The target was a DUF4937 domain-containing protein from Pontibacillus.

Target sequence: MILKRIKCHVPVNLKESFQEAQTYWSDLSEMDGFSGQFGGWDSSDLETAYIFSFWEDLSSYQKFMRNMHDRFVQNNGQERTYDGIWVTLYHRESPLVIPPFAQLETCSISHKSDLESRYVFSSINNKSHTISLAFDTTPISGEVSIQLEKSWNVERL

Starting minibinder: MAELLKQFKEIKKEFKKGISPELFEKAGDLHDMVEHAAADLEEEGPKMDKKTYEKEVKALKEILKLIEEISKKYQKDMKKFGN

Predicted complex (target, then binder):
């Protein structure tokens, strides 16, 4: 399974535009190998947005990026809604089993892999670097806590 | 830290030659490494010599500046939201 983590810096005056543009990704649910997407705002830095996109494998993700991605971006005007973007790809061998996204309120991010009740992913280009996700937990020191935006949810069909 | 600085130097050299999808991906990986190092530094900071701590903070800030430059150049020239 491939996790695409998108981190955006969104100036305060662009937040409403970013929020609206992020609701226009629903057609992802029809893409081959798409497994789900959600995101929200960093609770400690309200100008930082995170999006997590899940794909069955690298091949299906790369096919989407070659064939369809630019159409989605052009149609929603997303590129005008932020002034910084960072993308990291992660891999997990085991399938991801999480509740329906509508039931999730928060996501915590950690670079520590030894915590219980977490989904651990390894960087595809740096195997020693991990990210862990946990849902609806109390954040610990050093974690990023994301307030999830339900309108950004895209379920797998 | 040593691997982080090595990749920083390589990416900086490559950026002087121009922007590409491959460079943007490497900058994303470097950003992930910086986040990891910053988390370690936050945890160990109270136990560290002040001079060493400040040197490492300065190094991380310099690397983040390069990553931001690459992100902005790529967004302008090559790719938009979502890679």
């Amino acid at each position: 399974m491939i996790l695409k983590r998108i981190k955006c810096h969104v100036p305060v005056n662009l937040k409403e535009s970013f929020q609206e543009a992020q609701t226009y990704w629903s057609d992802l649910s029809e893409m081959d190998g798409f497994s789900g997407q959600f995101g929200g705002w960093d609770s400690s830095d309200l100008e930082t947005a995170y999006i997590f996109s899940f794909w069955e494998d690298l091949s299906s993700y790369q096919k989407f990026m070659r064939n369809m991605h630019d159409r989605f971006v052009q149609n929603n005007g997303q590129e005008r809604t932020y002034d910084g973007i960072w993308v990291t790809l992660y891999h997990r061998e085991s399938p991801l089993v999480i509740p329906p996204f509508a039931q999730l309120e928060t996501c915590s991010i950690s670079h520590k892999s030894d915590l219980e009740s977490r989904y651990v992913f390894s960087s595809i280009n740096n195997k020693s670097h991990t990210i862990s996700l946990a849902f609806d937990t109390t954040p610990i020191s050093g974690e990023v806590s994301i307030q999830l935006e339900k309108s950004w949810n895209v379920e797998r069909l | 830290m040593a691997e982080l600085l090595k990749q920083f130097k390589e990416i900086k050299k490559e950026f002087k030659k121009g922007i590409s999808p491959e460079l943007f991906e490497k900058a994303g990986d470097l950003h992930d490494m910086v986040e990891h190092a910053a988390a370690d530094l936050e945890e160990e900071g109270p136990k560290m010599d002040k001079k060493t701590y400040e040197k490492e903070v300065k190094a991380l800030k310099e690397i983040l500046k390069l990553i931001e430059e690459i992100s902005k150049k790529y967004q302008k020239d090559m790719k938009k939201f979502g890679n």

Nothing was measured in a lab: the structures were predicted, and each outcome was judged by computation.

## Candidate 1: E35N

The change E35N, in the binder's second helix, was predicted to weaken binding. Glutamate had formed salt bridges with the target's R5 and K7 and a hydrogen bond with its H111. With the shorter, neutral asparagine, the binder could not be placed reliably, suggesting that this basic patch favored a negative charge.

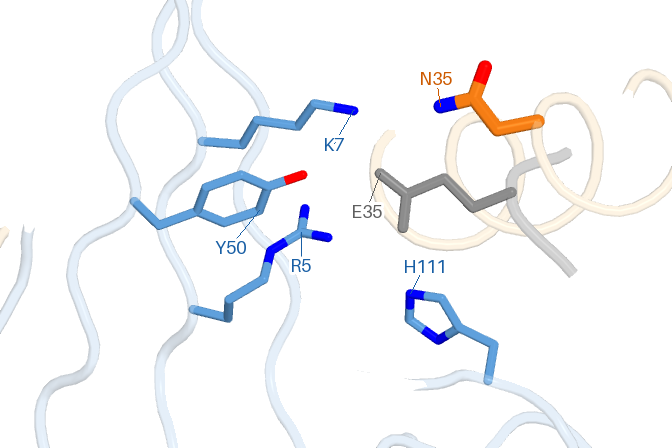
E35N, with the old side chain gray, the new one orange, and target residues R5, K7, Y50 and H111 blue. Throughout, dashed lines are the polar contacts of just the one model drawn; some don't hold up in repeat predictions, and the text doesn't count them.

## Candidate 2: P21L

P21L, early in the second helix, made the modelled interaction stronger. Proline had made no lasting contact, whereas leucine rested against the target's M65, a plausible hydrophobic gain. The binder's E25 also acquired a hydrogen bond to target Y61. This candidate replaced the starting design as the reference, the basis for further changes and comparisons.

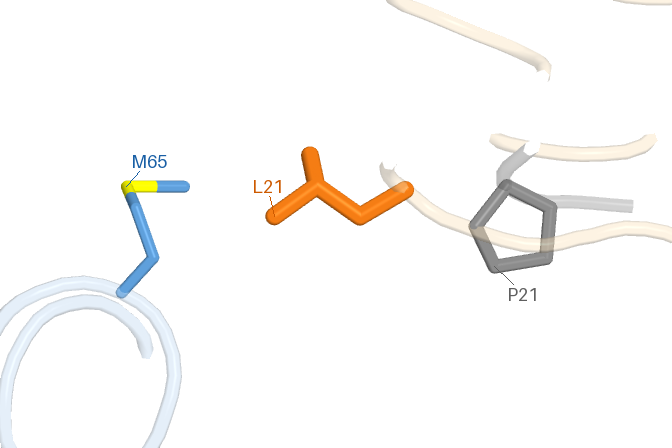
P21L beside the target's M65.

## Candidate 3: L21K

At the same position, L21K gave a poorer predicted binder. The contact with target M65 disappeared, the binder shifted, and its E25 let go of target Y61. Like proline, lysine found no steady partner, so leucine's nonpolar branch probably helped seat this end of the helix. Leucine stayed.

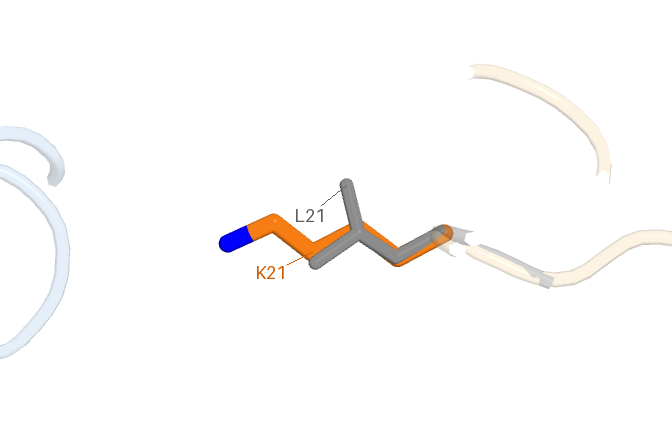
L21K, with the old binder overlaid on the new pose.

## Candidate 4: F24Q

With F24Q, a turn further along, the design was predicted to bind much more weakly. Phenylalanine had lain against V87 on a target strand. Glutamine left the complex without a dependable arrangement, presumably because a polar amide could not replace that hydrophobic contact.

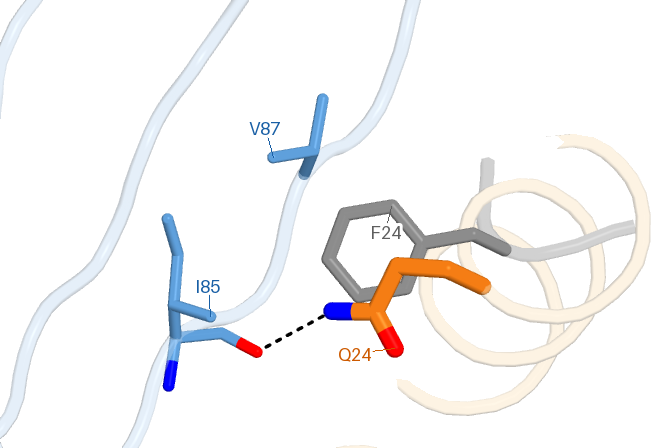
F24Q with the target's I85 and V87.

## Candidate 5: D32Y, M33L and M78K

Combining D32Y and M33L in the second helix with M78K in the binder's tail loop made the modelled interaction far weaker. Aspartate had held a salt bridge to target R5 and hydrogen bonds to Y90 and H129; tyrosine engaged target H111 instead. Leucine preserved the packing against target H129, and lysine gained a salt bridge to target E79. Losing aspartate was a likely cost, but the three effects could not be separated.

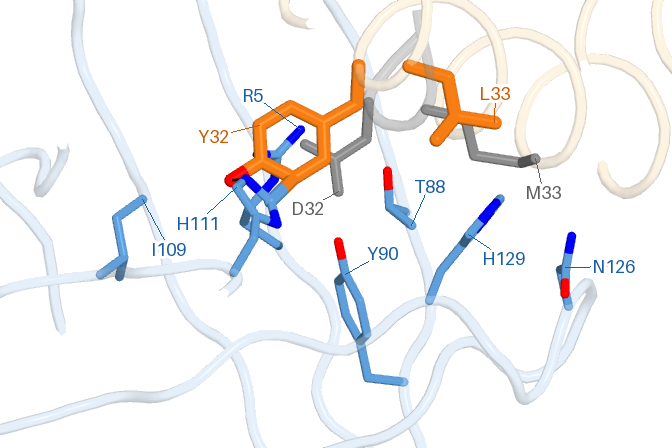
D32Y and M33L among target residues including R5, Y90, H111 and H129.

## Candidate 6: Q75L

Q75L, in the third helix, was predicted to weaken binding. The side chain moved from the target's I85 to its Y82 and D83, while the binder's E3 and E25 lost their packing against target N126 and Y61, respectively. Those distant losses may have outweighed the new local contacts.

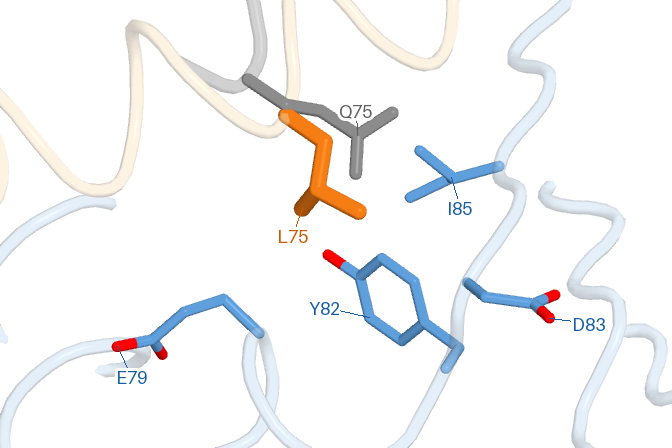
Q75L near target residues E79, Y82, D83 and I85.

## Candidate 7: D32E

Lengthening a second-helix acid with D32E left predicted binding essentially unchanged. Glutamate kept the salt bridge to target R5 and the hydrogen bond to Y90, and leaned against H129 instead of hydrogen-bonding to it. The extra length seemed tolerable in this setting, but the reference kept aspartate.

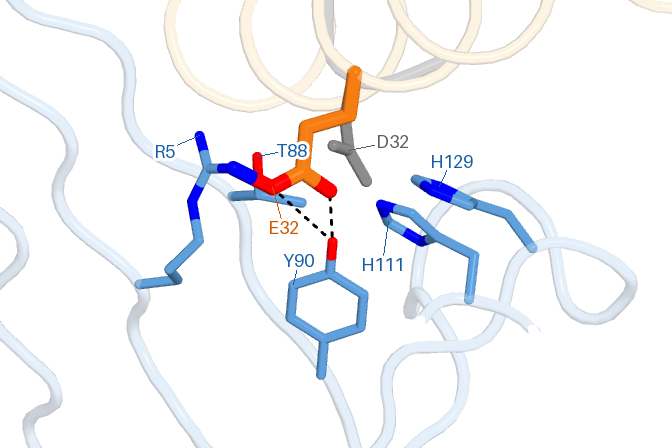
D32E with the target's R5, T88, Y90, H111 and H129.

## Candidate 8: E35R

Reversing a charge in the same helix, E35R produced a poorer predicted binder. The salt bridge to target K7 gave way to two neighboring positive charges, and binder D32 lost its hydrogen bond to target H129. Together with the asparagine result, this pointed to a preference for an acid here.

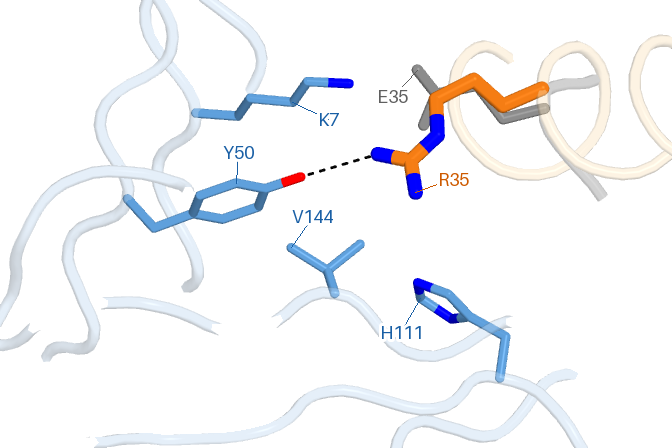
E35R near target residues K7, Y50, H111 and V144.

## Candidate 9: F81P

F81P, in the tail loop, was predicted to strengthen binding greatly. Phenylalanine had touched several target residues in the starting design, but held none consistently in the reference. Proline sat against target I85, and its backbone hydrogen-bonded to target Y82. Its rigid ring may have steadied the loop. The binder's K26 also gained contact with target N125, and its D29 and D32 with H129. This became the reference, carrying P21L and F81P.

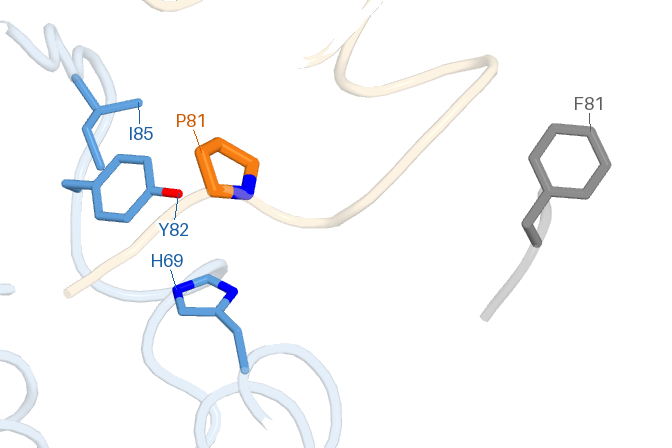
F81P with target H69, Y82 and I85, the old binder overlaid on the new pose.

## Candidate 10: D32E

Tried again on the new reference, D32E made the modelled interaction weaker. The bonds to target R5 and Y90 survived and packing against H111 appeared, but the hydrogen bond to H129 was lost. That bond had also gone in the earlier, neutral attempt, so its loss alone did not explain the difference. Perhaps the fit now tolerated extra length less well.

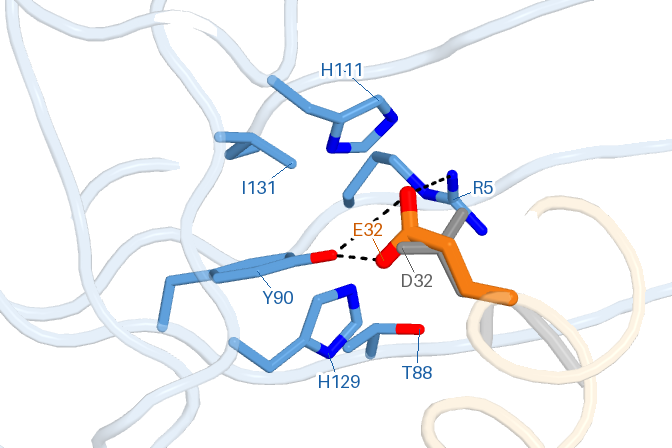
D32E amid target residues R5, T88, Y90, H111, H129 and I131.

## Candidate 11: D29R, S71A and P81Q

A candidate with D29R in the second helix, S71A in the third and P81Q in the tail was predicted to bind far more weakly. Aspartate had hydrogen-bonded to target S123 and H129, serine had grazed I85, and proline had engaged Y82 and I85. No trustworthy pose remained. Charge reversal and a looser tail were both plausible causes, though no change was tested alone.

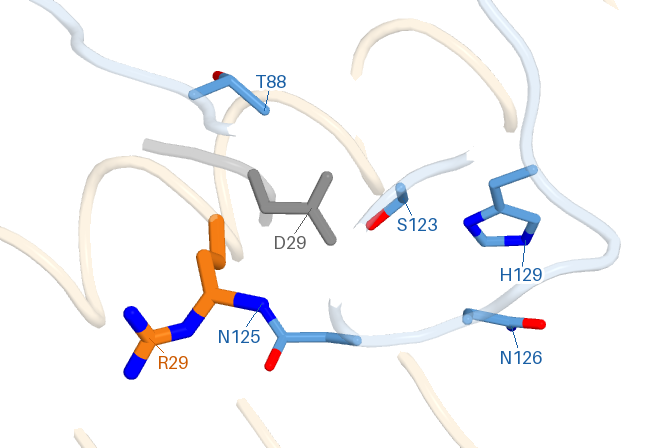
D29R with the target's T88, S123, N125, N126 and H129.

## Candidate 12: S71Q

S71Q, in the third helix, yielded a poorer predicted binder. Serine had only brushed target I85, while glutamine hydrogen-bonded to that residue's backbone. The contacts did not explain the decline, a reminder that an added hydrogen bond need not improve a design.

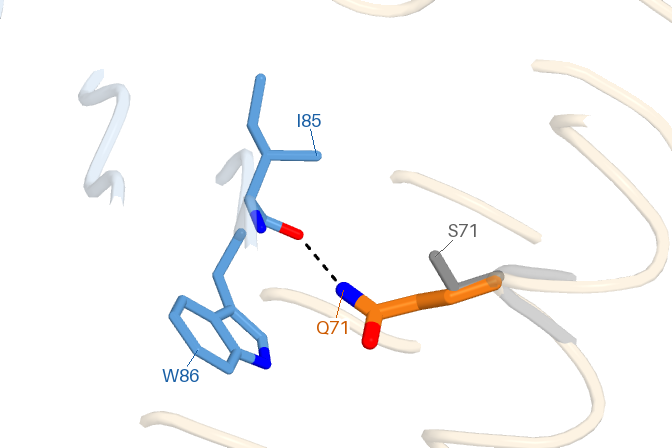
S71Q beside the target's I85 and W86.

## Candidate 13: F24N

Back in the second helix, F24N was predicted to weaken binding sharply. Where phenylalanine had pressed against target V87, asparagine merely skimmed the strand. Despite new contacts elsewhere, binder L21 lost target M65 and binder E25 lost target Y61. Both polar replacements had now fared badly, suggesting that the aromatic ring anchored this stretch.

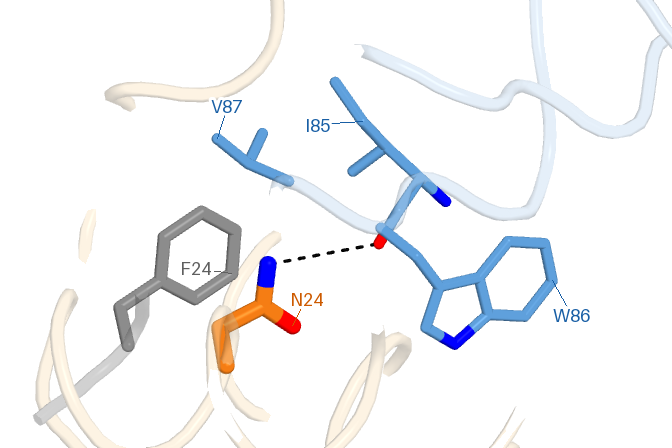
F24N with target residues I85, W86 and V87.

## Candidate 14: E25A

Next door, E25A made the modelled interaction much weaker. Glutamate had hydrogen-bonded to target Y61 and lain against both Y61 and L89. With alanine, the binder's placement became uncertain. Both the side chain's reach and its polar tip may have mattered.

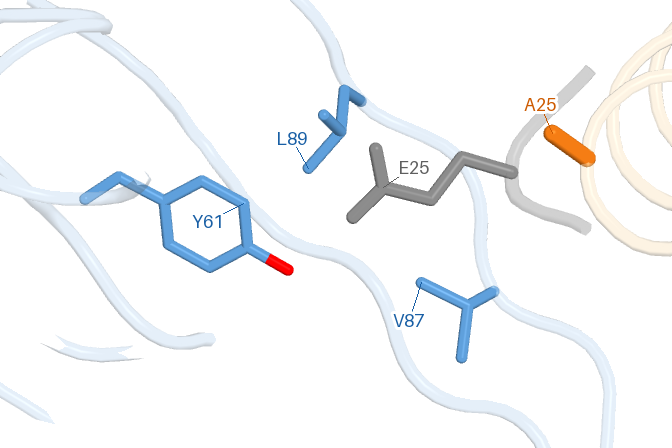
E25A near the target's Y61, V87 and L89.

## Candidate 15: G82Y

With G82Y, near the end of the tail, the design was predicted to bind more weakly. Glycine's backbone had hydrogen-bonded to target K4, but tyrosine found no stable partner. The binder's K79, K80 and P81 each lost a contact too. Glycine's small size or backbone freedom probably let the tail settle.

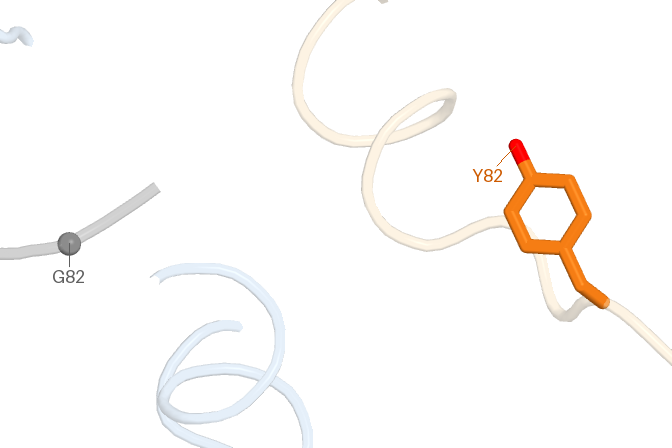
G82Y, with the old binder superimposed on the new pose.

## Candidate 16: Q7F, D29E and M78G

Together, Q7F in the first helix, D29E in the second and M78G in the tail were predicted to strengthen binding. Phenylalanine rested on target N125, which glutamine had scarcely reached. Glutamate kept aspartate's partners and added hydrogen bonds to target N125 and N126, plus one from its backbone to T88. Glycine lightly touched target D70 and may have freed binder K80 to engage that residue. Some contacts were lost, including binder D32's hydrogen bond to target Y90. No single change could take the credit, and all three were kept.

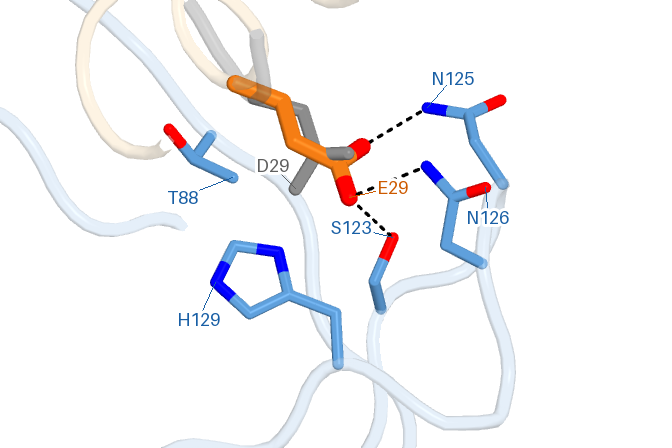
D29E among target residues T88, S123, N125, N126 and H129.

## What the predictions favored

The best design carried Q7F, P21L, D29E, M78G and F81P. It had a confidently modelled interface and was predicted to bind far more tightly than the starting design.

Final sequence: MAELLKFFKEIKKEFKKGISLELFEKAGELHDMVEHAAADLEEEGPKMDKKTYEKEVKALKEILKLIEEISKKYQKDGKKPGN

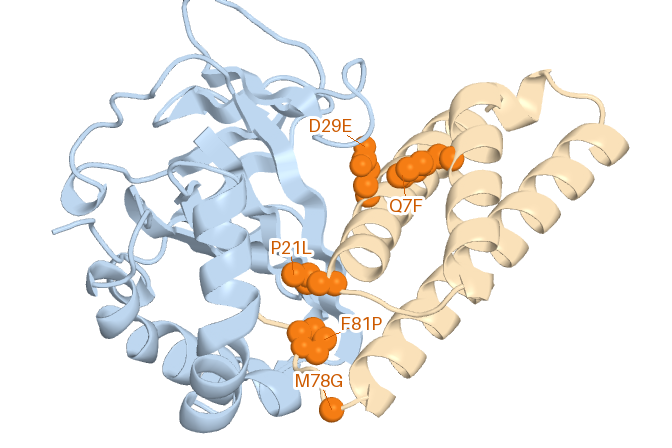
The final complex, with the target pale blue, the binder pale orange, and side chains that differ from the start as orange spheres.

The binder's second helix carried much of the interface. At one end, the predictions favored hydrophobic side chains, L21 against target M65 and F24 against target V87, with binder E25 reaching target Y61. Further along, they favored acids: D32 facing target R5, E35 facing target K7 and, on evidence from combined changes only, E29 among the target's S123, N125, N126 and H129.

The tail supplied another foothold, largely through backbone hydrogen bonds. There the predictions favored proline at 81, beside target Y82 and I85, and glycine at 82, beside target K4.

They argued against lysine at binder position 21, polar amides at 24, trimming 25 to alanine, removing or reversing the charge at 35, and a bulky ring at 82. Lengthening D32 was neutral at best, and neither S71Q nor Q75L helped, even though each made a new contact.